# Varying a minibinder against Allacma fusca deoxyuridine 5'-triphosphate nucleotidohydrolase

The target was deoxyuridine 5'-triphosphate nucleotidohydrolase from Allacma fusca.

Target sequence: MKVRIALLHPEAHCPTQQYQAAGLDLYSIENKTIFPYGRVTIKTGIAVELPFGTYGQLKERSSMARRGLIVNGGVIDNDYRGEVLVILKNDSYNKVEVKVGTRIGQLLVNPYPHNLEIEVAQELSCTERGDQGFGSSGL

Starting minibinder sequence: GVQDMTPDEIKALAFRIFRKEEPDLAAKVVSIELAILPDPDNPDGTVYIVHFYDKNDDQIGVVILKGN

The predicted pose of the binder on its target:
Amino acid sequence: MKVRIALLHPEAHCPTQQYQAAGLDLYSIENKTIFPYGRVTIKTGIAVELPFGTYGQLKERSSMARRGLIVNGGVIDNDYRGEVLVILKNDSYNKVEVKVGTRIGQLLVNPYPHNLEIEVAQELSCTERGDQGFGSSGL
Amino acid sequence: GVQDMTPDEIKALAFRIFRKEEPDLAAKVVSIELAILPDPDNPDGTVYIVHFYDKNDDQIGVVILKGN
């Protein structure tokens, strides 16, 4: 399987995969400040062509998550050829600085089910779990 | 005080402050978001963080207000 990358900007960096990592690191082409509880959109300067039968999922790296940084959105449809944008929410009281060349997230390449049919049902099938979510004892 | 204001009143106050300090940036604002949070430096206090965004959903300013 091959992920094809177009570099759209002189500062753009090809995604990299750390040894045995599930995702490809994505890099900023911008300097941005993310104020406490603020949100910014950061350009990567790249576009992607994902393998047939896959889609892209943008996620925060674990080190970013520990600092309260969250990727908002992040579904990259297989036919999307625009610039990959990373939306970061700062869910902390600390200002965060992002510089050109900073790793700002990761791209996961996931399979997806083809040819889904959507049906509205009068009833759903019965299961042992039923409608038990949180608080499973039925109390 | 700020704690007696509605969210819309808090946003309006914060925008007046932002416009006074940064009139050129304030002209670009298309959306305003308010977060109401405990004050990390005062356990009985509240912090009101007001963010200003432009047409590209880029953050262009912030005003922080304290209510007590």

Every structure and effect described here was predicted by computer, and none was measured.

## 1. Y53M

Y53M, in the binder's second strand, was predicted to be deleterious compared with the starting design, which served as the reference. Binder Tyr53 had rested against target Arg39 and hydrogen bonded to its backbone. With methionine, the binder could not be placed reliably on the target. Methionine has neither a ring to lay against arginine nor a hydroxyl to offer the backbone, and either loss may have mattered. Tyr53 was kept.

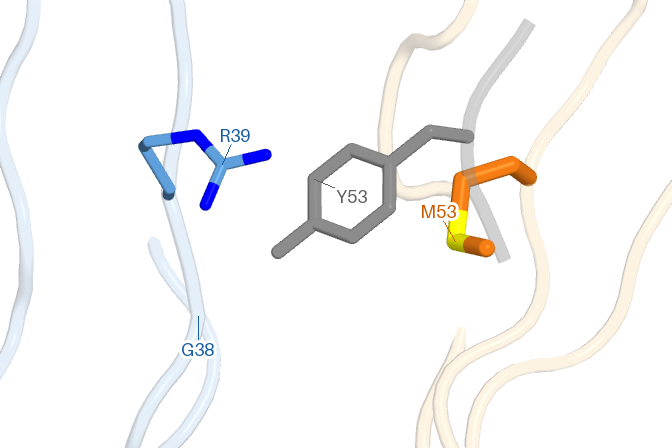
Y53M beside target Gly38 and Arg39, with the old side chain in gray, the new one in orange and target residues in blue. In every panel, a dashed line is a polar contact in that particular model; the discussion ignores those that don't recur across predictions.

## 2. V62A

In the third strand, V62A was predicted to be neutral. Binder Val62 lay against target Phe35, and the smaller alanine still reached it, while binder Ile49 picked up a contact with target Pro36. A methyl group seemed to be enough for this hydrophobic contact. The reference did not change.

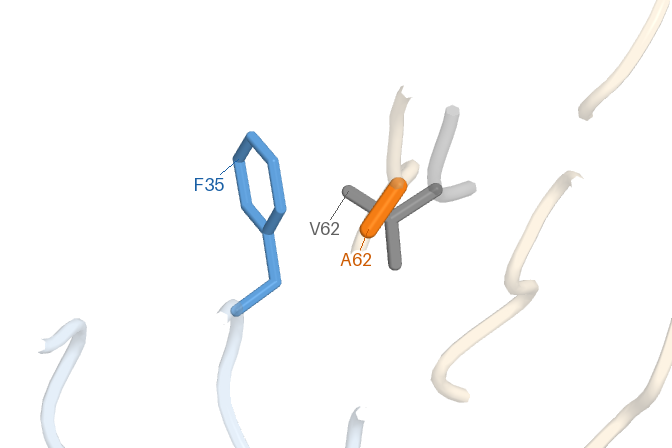
V62A with target Phe35.

## 3. L37V

The prediction for L37V, in the first strand, was also neutral. Binder Leu37 nestled against target Tyr37 and Tyr93, and valine touched the same rings. Both side chains are branched and aliphatic, so leucine's extra carbon apparently added little. The reference retained leucine.

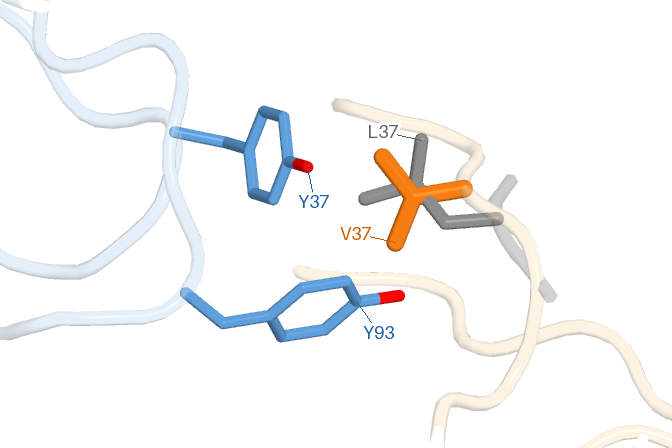
L37V with target Tyr37 and Tyr93.

## 4. L37M

L37M was predicted to be deleterious. Whereas binder Leu37 had sat against target Tyr37 and Tyr93, the methionine variant yielded no trustworthy arrangement of the complex. Methionine is hydrophobic too, but longer, unbranched and more flexible, which hinted that shape mattered here. It was not adopted.

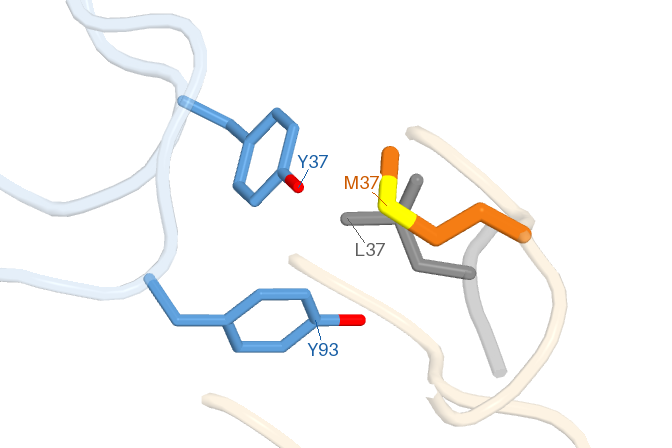
L37M near target Tyr37 and Tyr93.

## 5. L37W

Tryptophan at the same position, L37W, had a deleterious predicted effect. The binder's position again became uncertain, leaving no new contacts to compare with those of leucine. The large indole may have been too much to fit beside target Tyr37 and Tyr93. Binder Leu37 stayed.

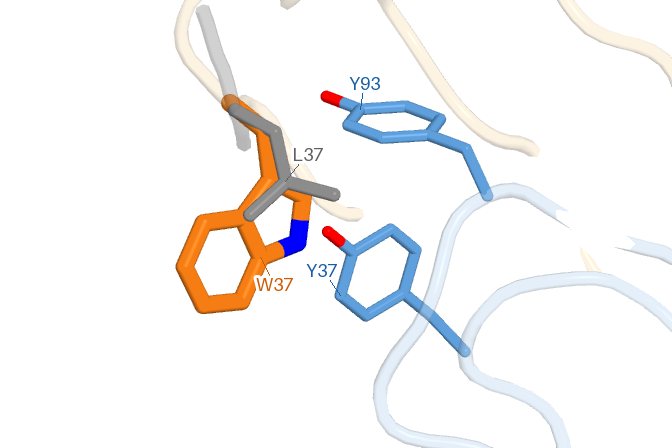
L37W near target Tyr37 and Tyr93.

## 6. Q59S

Q59S, in the loop between the second and third strands, was predicted to be beneficial. Binder Gln59 had leaned on target Phe35 and hydrogen bonded to its backbone. Serine gave up those contacts, and its own backbone formed a hydrogen bond with the backbone of target Arg39.

Other binder residues gained contacts as well. His51 met target Phe35, and Asp58 settled against target Val40 and hydrogen bonded to the backbone of Thr41. A shorter side chain plausibly let the loop lie closer along this target strand. The variant became the reference.

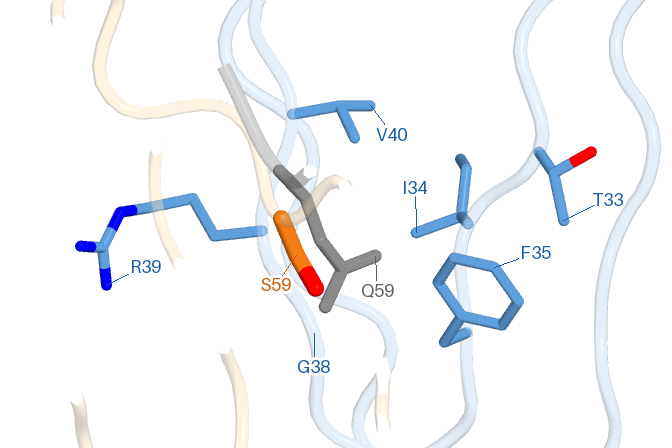
Q59S among target Thr33, Ile34, Phe35, Gly38, Arg39 and Val40.

## 7. S59H

Against the new reference, S59H was predicted to be deleterious. Histidine touched target Val40, but the backbone hydrogen bond to Arg39 disappeared. Binder Asp58 lost both its salt bridge to target Lys32 and its contact with Val40, and binder Ile49 traded target Tyr37 for Pro36. The ring probably pushed the loop out of the position that serine allowed, and Ser59 was retained.

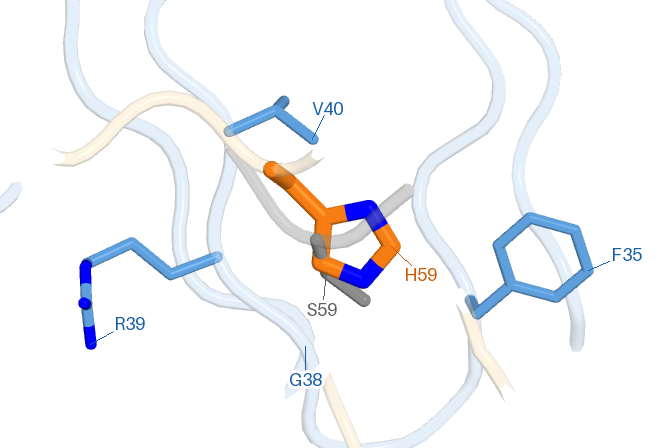
S59H with target Phe35, Gly38, Arg39 and Val40.

## 8. V47A

V47A, in the second strand, came out neutral in the prediction. Binder Val47 only grazed target Tyr93, as did alanine, although binder Ile49 gained a contact with that tyrosine. A side chain so peripheral presumably had little to lose by shrinking. The substitution was not carried forward.

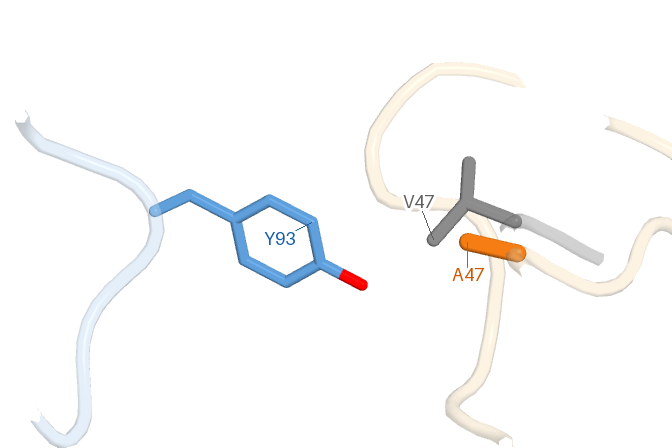
V47A near target Tyr93.

## 9. S59L

S59L was predicted to be strongly deleterious. Binder Ser59 had paired backbone to backbone with target Arg39, whereas leucine left no dependable model of the complex. Glutamine, histidine and leucine differ widely in polarity, yet all are larger than serine and all fared worse, suggesting that space was limited. The reference kept serine.

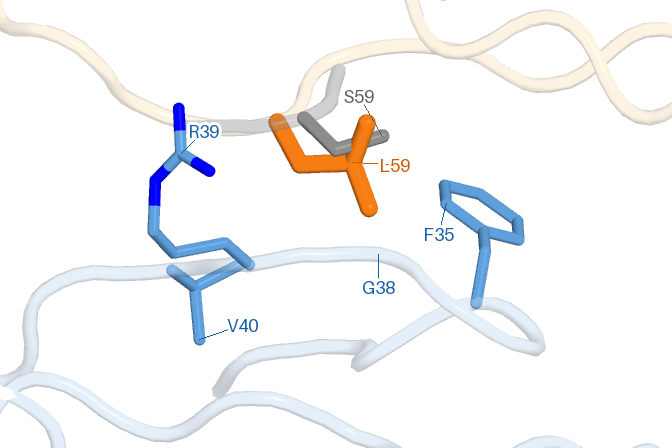
S59L, with the variant laid onto the earlier design's pose, beside target Phe35, Gly38, Arg39 and Val40.

## 10. H51F and D58R

Together, H51F in the second strand and D58R in the following loop were predicted to be strongly deleterious. Binder His51 had touched target Phe35, Tyr37 and Gly38 and hydrogen bonded to the backbone from Pro36 to Gly38. Binder Asp58 had engaged target Lys32, Val40 and the Thr41 backbone. The variant could not be positioned with any confidence.

Phenylalanine cannot make histidine's side-chain hydrogen bonds, and arginine would bring a positive charge near target Lys32. Either could have been responsible, and neither was kept.

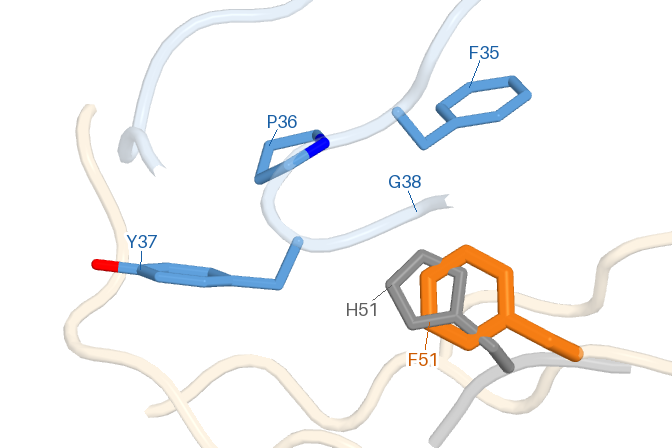
H51F with target Phe35, Pro36, Tyr37 and Gly38.

## 11. L37F

For L37F, the predicted effect was deleterious. Phenylalanine lay against target Tyr37 and Tyr93 just as binder Leu37 had, so the contacts did not explain the decline. Taken with the valine, methionine and tryptophan variants, it suggested a preference for compact, branched aliphatic side chains. Leucine remained.

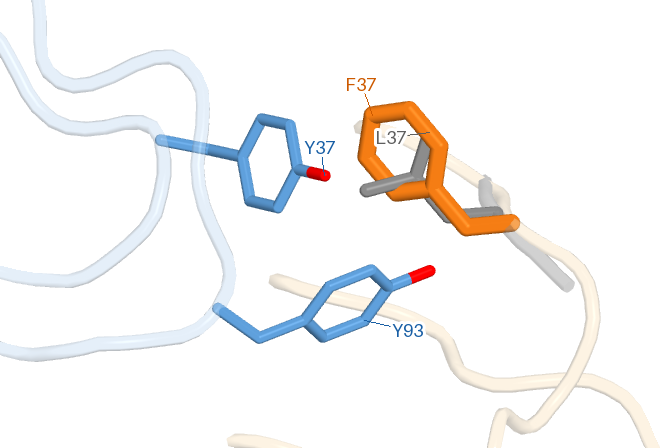
L37F with target Tyr37 and Tyr93.

## 12. D58T and V62A

The combination of D58T and V62A was predicted to be strongly beneficial. Binder Thr58 kept aspartate's contact with target Val40 and its hydrogen bond to the Thr41 backbone, but gave up the salt bridge to Lys32. Binder Ala62 touched target Phe35, as valine had.

More of the loop became involved: binder Asn56 and Asp57 used their backbones to hydrogen bond with target Thr41, and Asp57 came to rest against Arg39. Binder Ile49 lost its contact with target Tyr37. The earlier neutral result for V62A pointed toward threonine as the cause, although that result came from a different background. Both substitutions entered the reference.

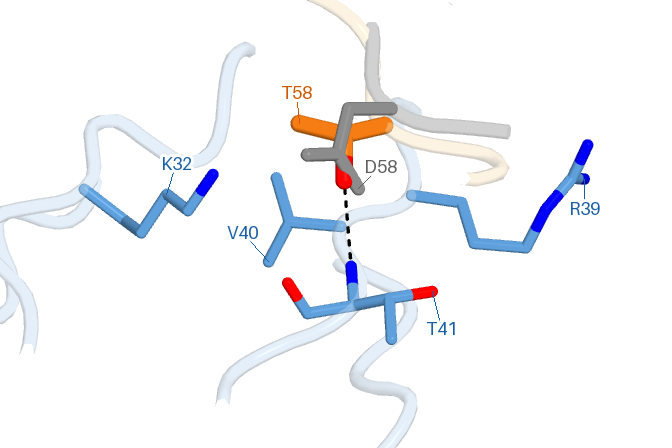
D58T with target Lys32, Arg39, Val40 and Thr41.

## 13. T58D

T58D, which restored aspartate while leaving binder Ala62 in place, was predicted to be strongly deleterious. The salt bridge to target Lys32 returned, but the position lost its hold on Val40 and the Thr41 backbone. Binder Asn56 no longer bonded to target Thr41, binder Asp57 no longer rested against Arg39, and binder His51 lost its hydrogen bond to the Gly38 backbone.

This comparison isolated threonine's contribution. Its hydroxyl and methyl group plausibly suited a site where polar backbone lies beside a valine, and seating the loop there seemed worth more than the salt bridge. Thr58 stayed in the reference.

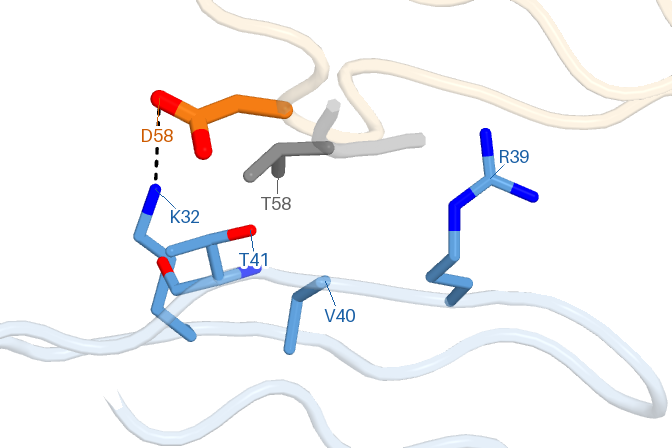
T58D with target Lys32, Arg39, Val40 and Thr41.

## 14. H51N

A beneficial effect was predicted for H51N. Binder His51 had made contacts all along the target loop and strand from Phe35 to Gly38. Asparagine kept only the hydrogen bond to the Pro36 backbone, while binder Ile49 regained target Tyr37.

Fewer contacts at one position therefore did not mean a poorer design. The smaller amide may have preserved the useful hydrogen bond while letting its neighbors fit better. This variant became the reference.

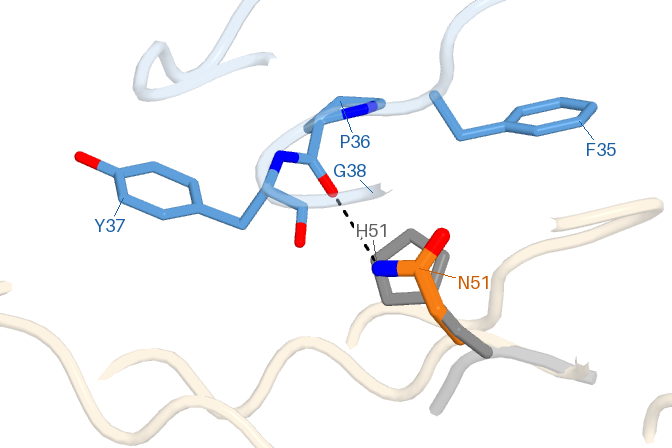
H51N with target Phe35, Pro36, Tyr37 and Gly38.

## 15. N51D

N51D was predicted to be strongly deleterious. Aspartate lost the hydrogen bond that binder Asn51 made to the target Pro36 backbone, and merely brushed the stretch from Phe35 to Gly38. Binder Asn56 also lost its bond to target Thr41.

Proline's backbone offers a carbonyl but no NH, so its partner must be a donor. Asparagine and histidine can donate, whereas charged aspartate cannot and would face that oxygen unfavorably. This likely explained why two side chains of such similar shape fared so differently. Asn51 was kept.

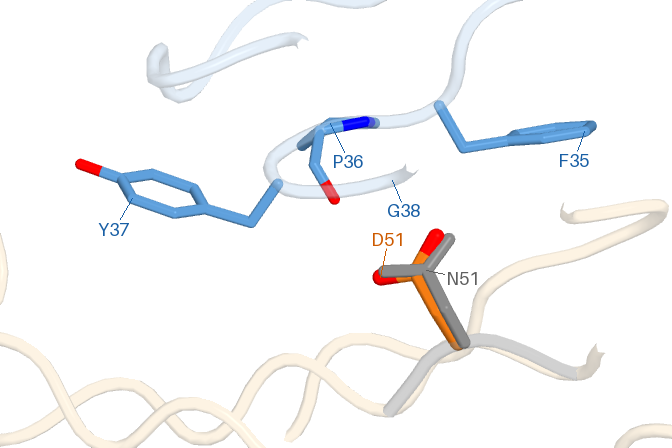
N51D with target Phe35, Pro36, Tyr37 and Gly38.

## 16. Y53S and T58Y

Pairing Y53S with T58Y was predicted to be strongly deleterious. Binder Ser53 made no consistent contact with the target, where tyrosine had held Arg39. Binder Tyr58 touched target Thr41 but lacked threonine's hydrogen bond to that backbone and its contact with Val40. Binder Asn56 lost its bond to Thr41 and binder Asp57 stopped resting against Arg39, while binder Ala35 gained a contact with target Tyr37.

Serine was probably too short to replace tyrosine, and tyrosine may have been too bulky for the loop, but their effects could not be separated. Neither was adopted.

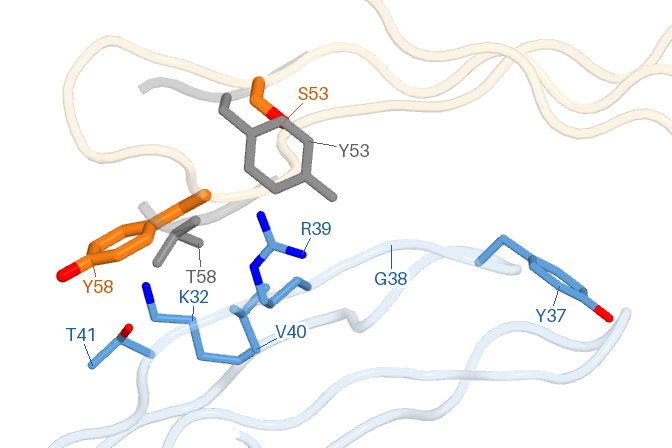
T58Y and Y53S with target Lys32, Tyr37, Gly38, Arg39, Val40 and Thr41.

## What the predictions favor for this target

The best design was variant 14, carrying H51N, D58T, Q59S and V62A. It was predicted to be far better than the starting design, and its interface was modelled with confidence.

Final sequence: GVQDMTPDEIKALAFRIFRKEEPDLAAKVVSIELAILPDPDNPDGTVYIVNFYDKNDTSIGAVILKGN

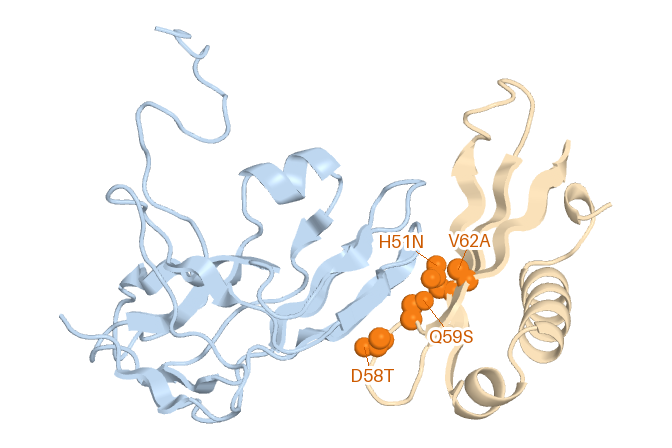
The final complex, with the target in pale blue, the binder in pale orange and side chains that differ from the start as orange spheres.

The predictions favored a binder that followed the target's exposed backbone from Pro36 to Thr41. That meant a small hydrogen bond donor at binder position 51, best met by asparagine, and tyrosine at 53 to lie against target Arg39 and bond to its backbone. In the loop, they favored threonine at 58 and a small residue, serine, at 59, with binder Asn56 also bonding to target Thr41. Binder Glu33 and Asp57 formed salt bridges with target Arg39, though neither was varied.

Around the target's aromatic residues, modest hydrophobic side chains sufficed: leucine or valine at binder position 37 against Tyr37 and Tyr93, and alanine or valine at 62 against Phe35. Binder Ile49 covered target Pro36 and Tyr37, and binder Pro38 and Pro40 engaged Tyr93, all without being tested by substitution.

The predictions argued against methionine or aromatic rings at binder position 37, aspartate at 51, methionine at 53 and larger side chains at 59. They also disfavored aspartate at 58, whose salt bridge to target Lys32 appeared to be worth less than a loop fitted closely along Arg39, Val40 and Thr41.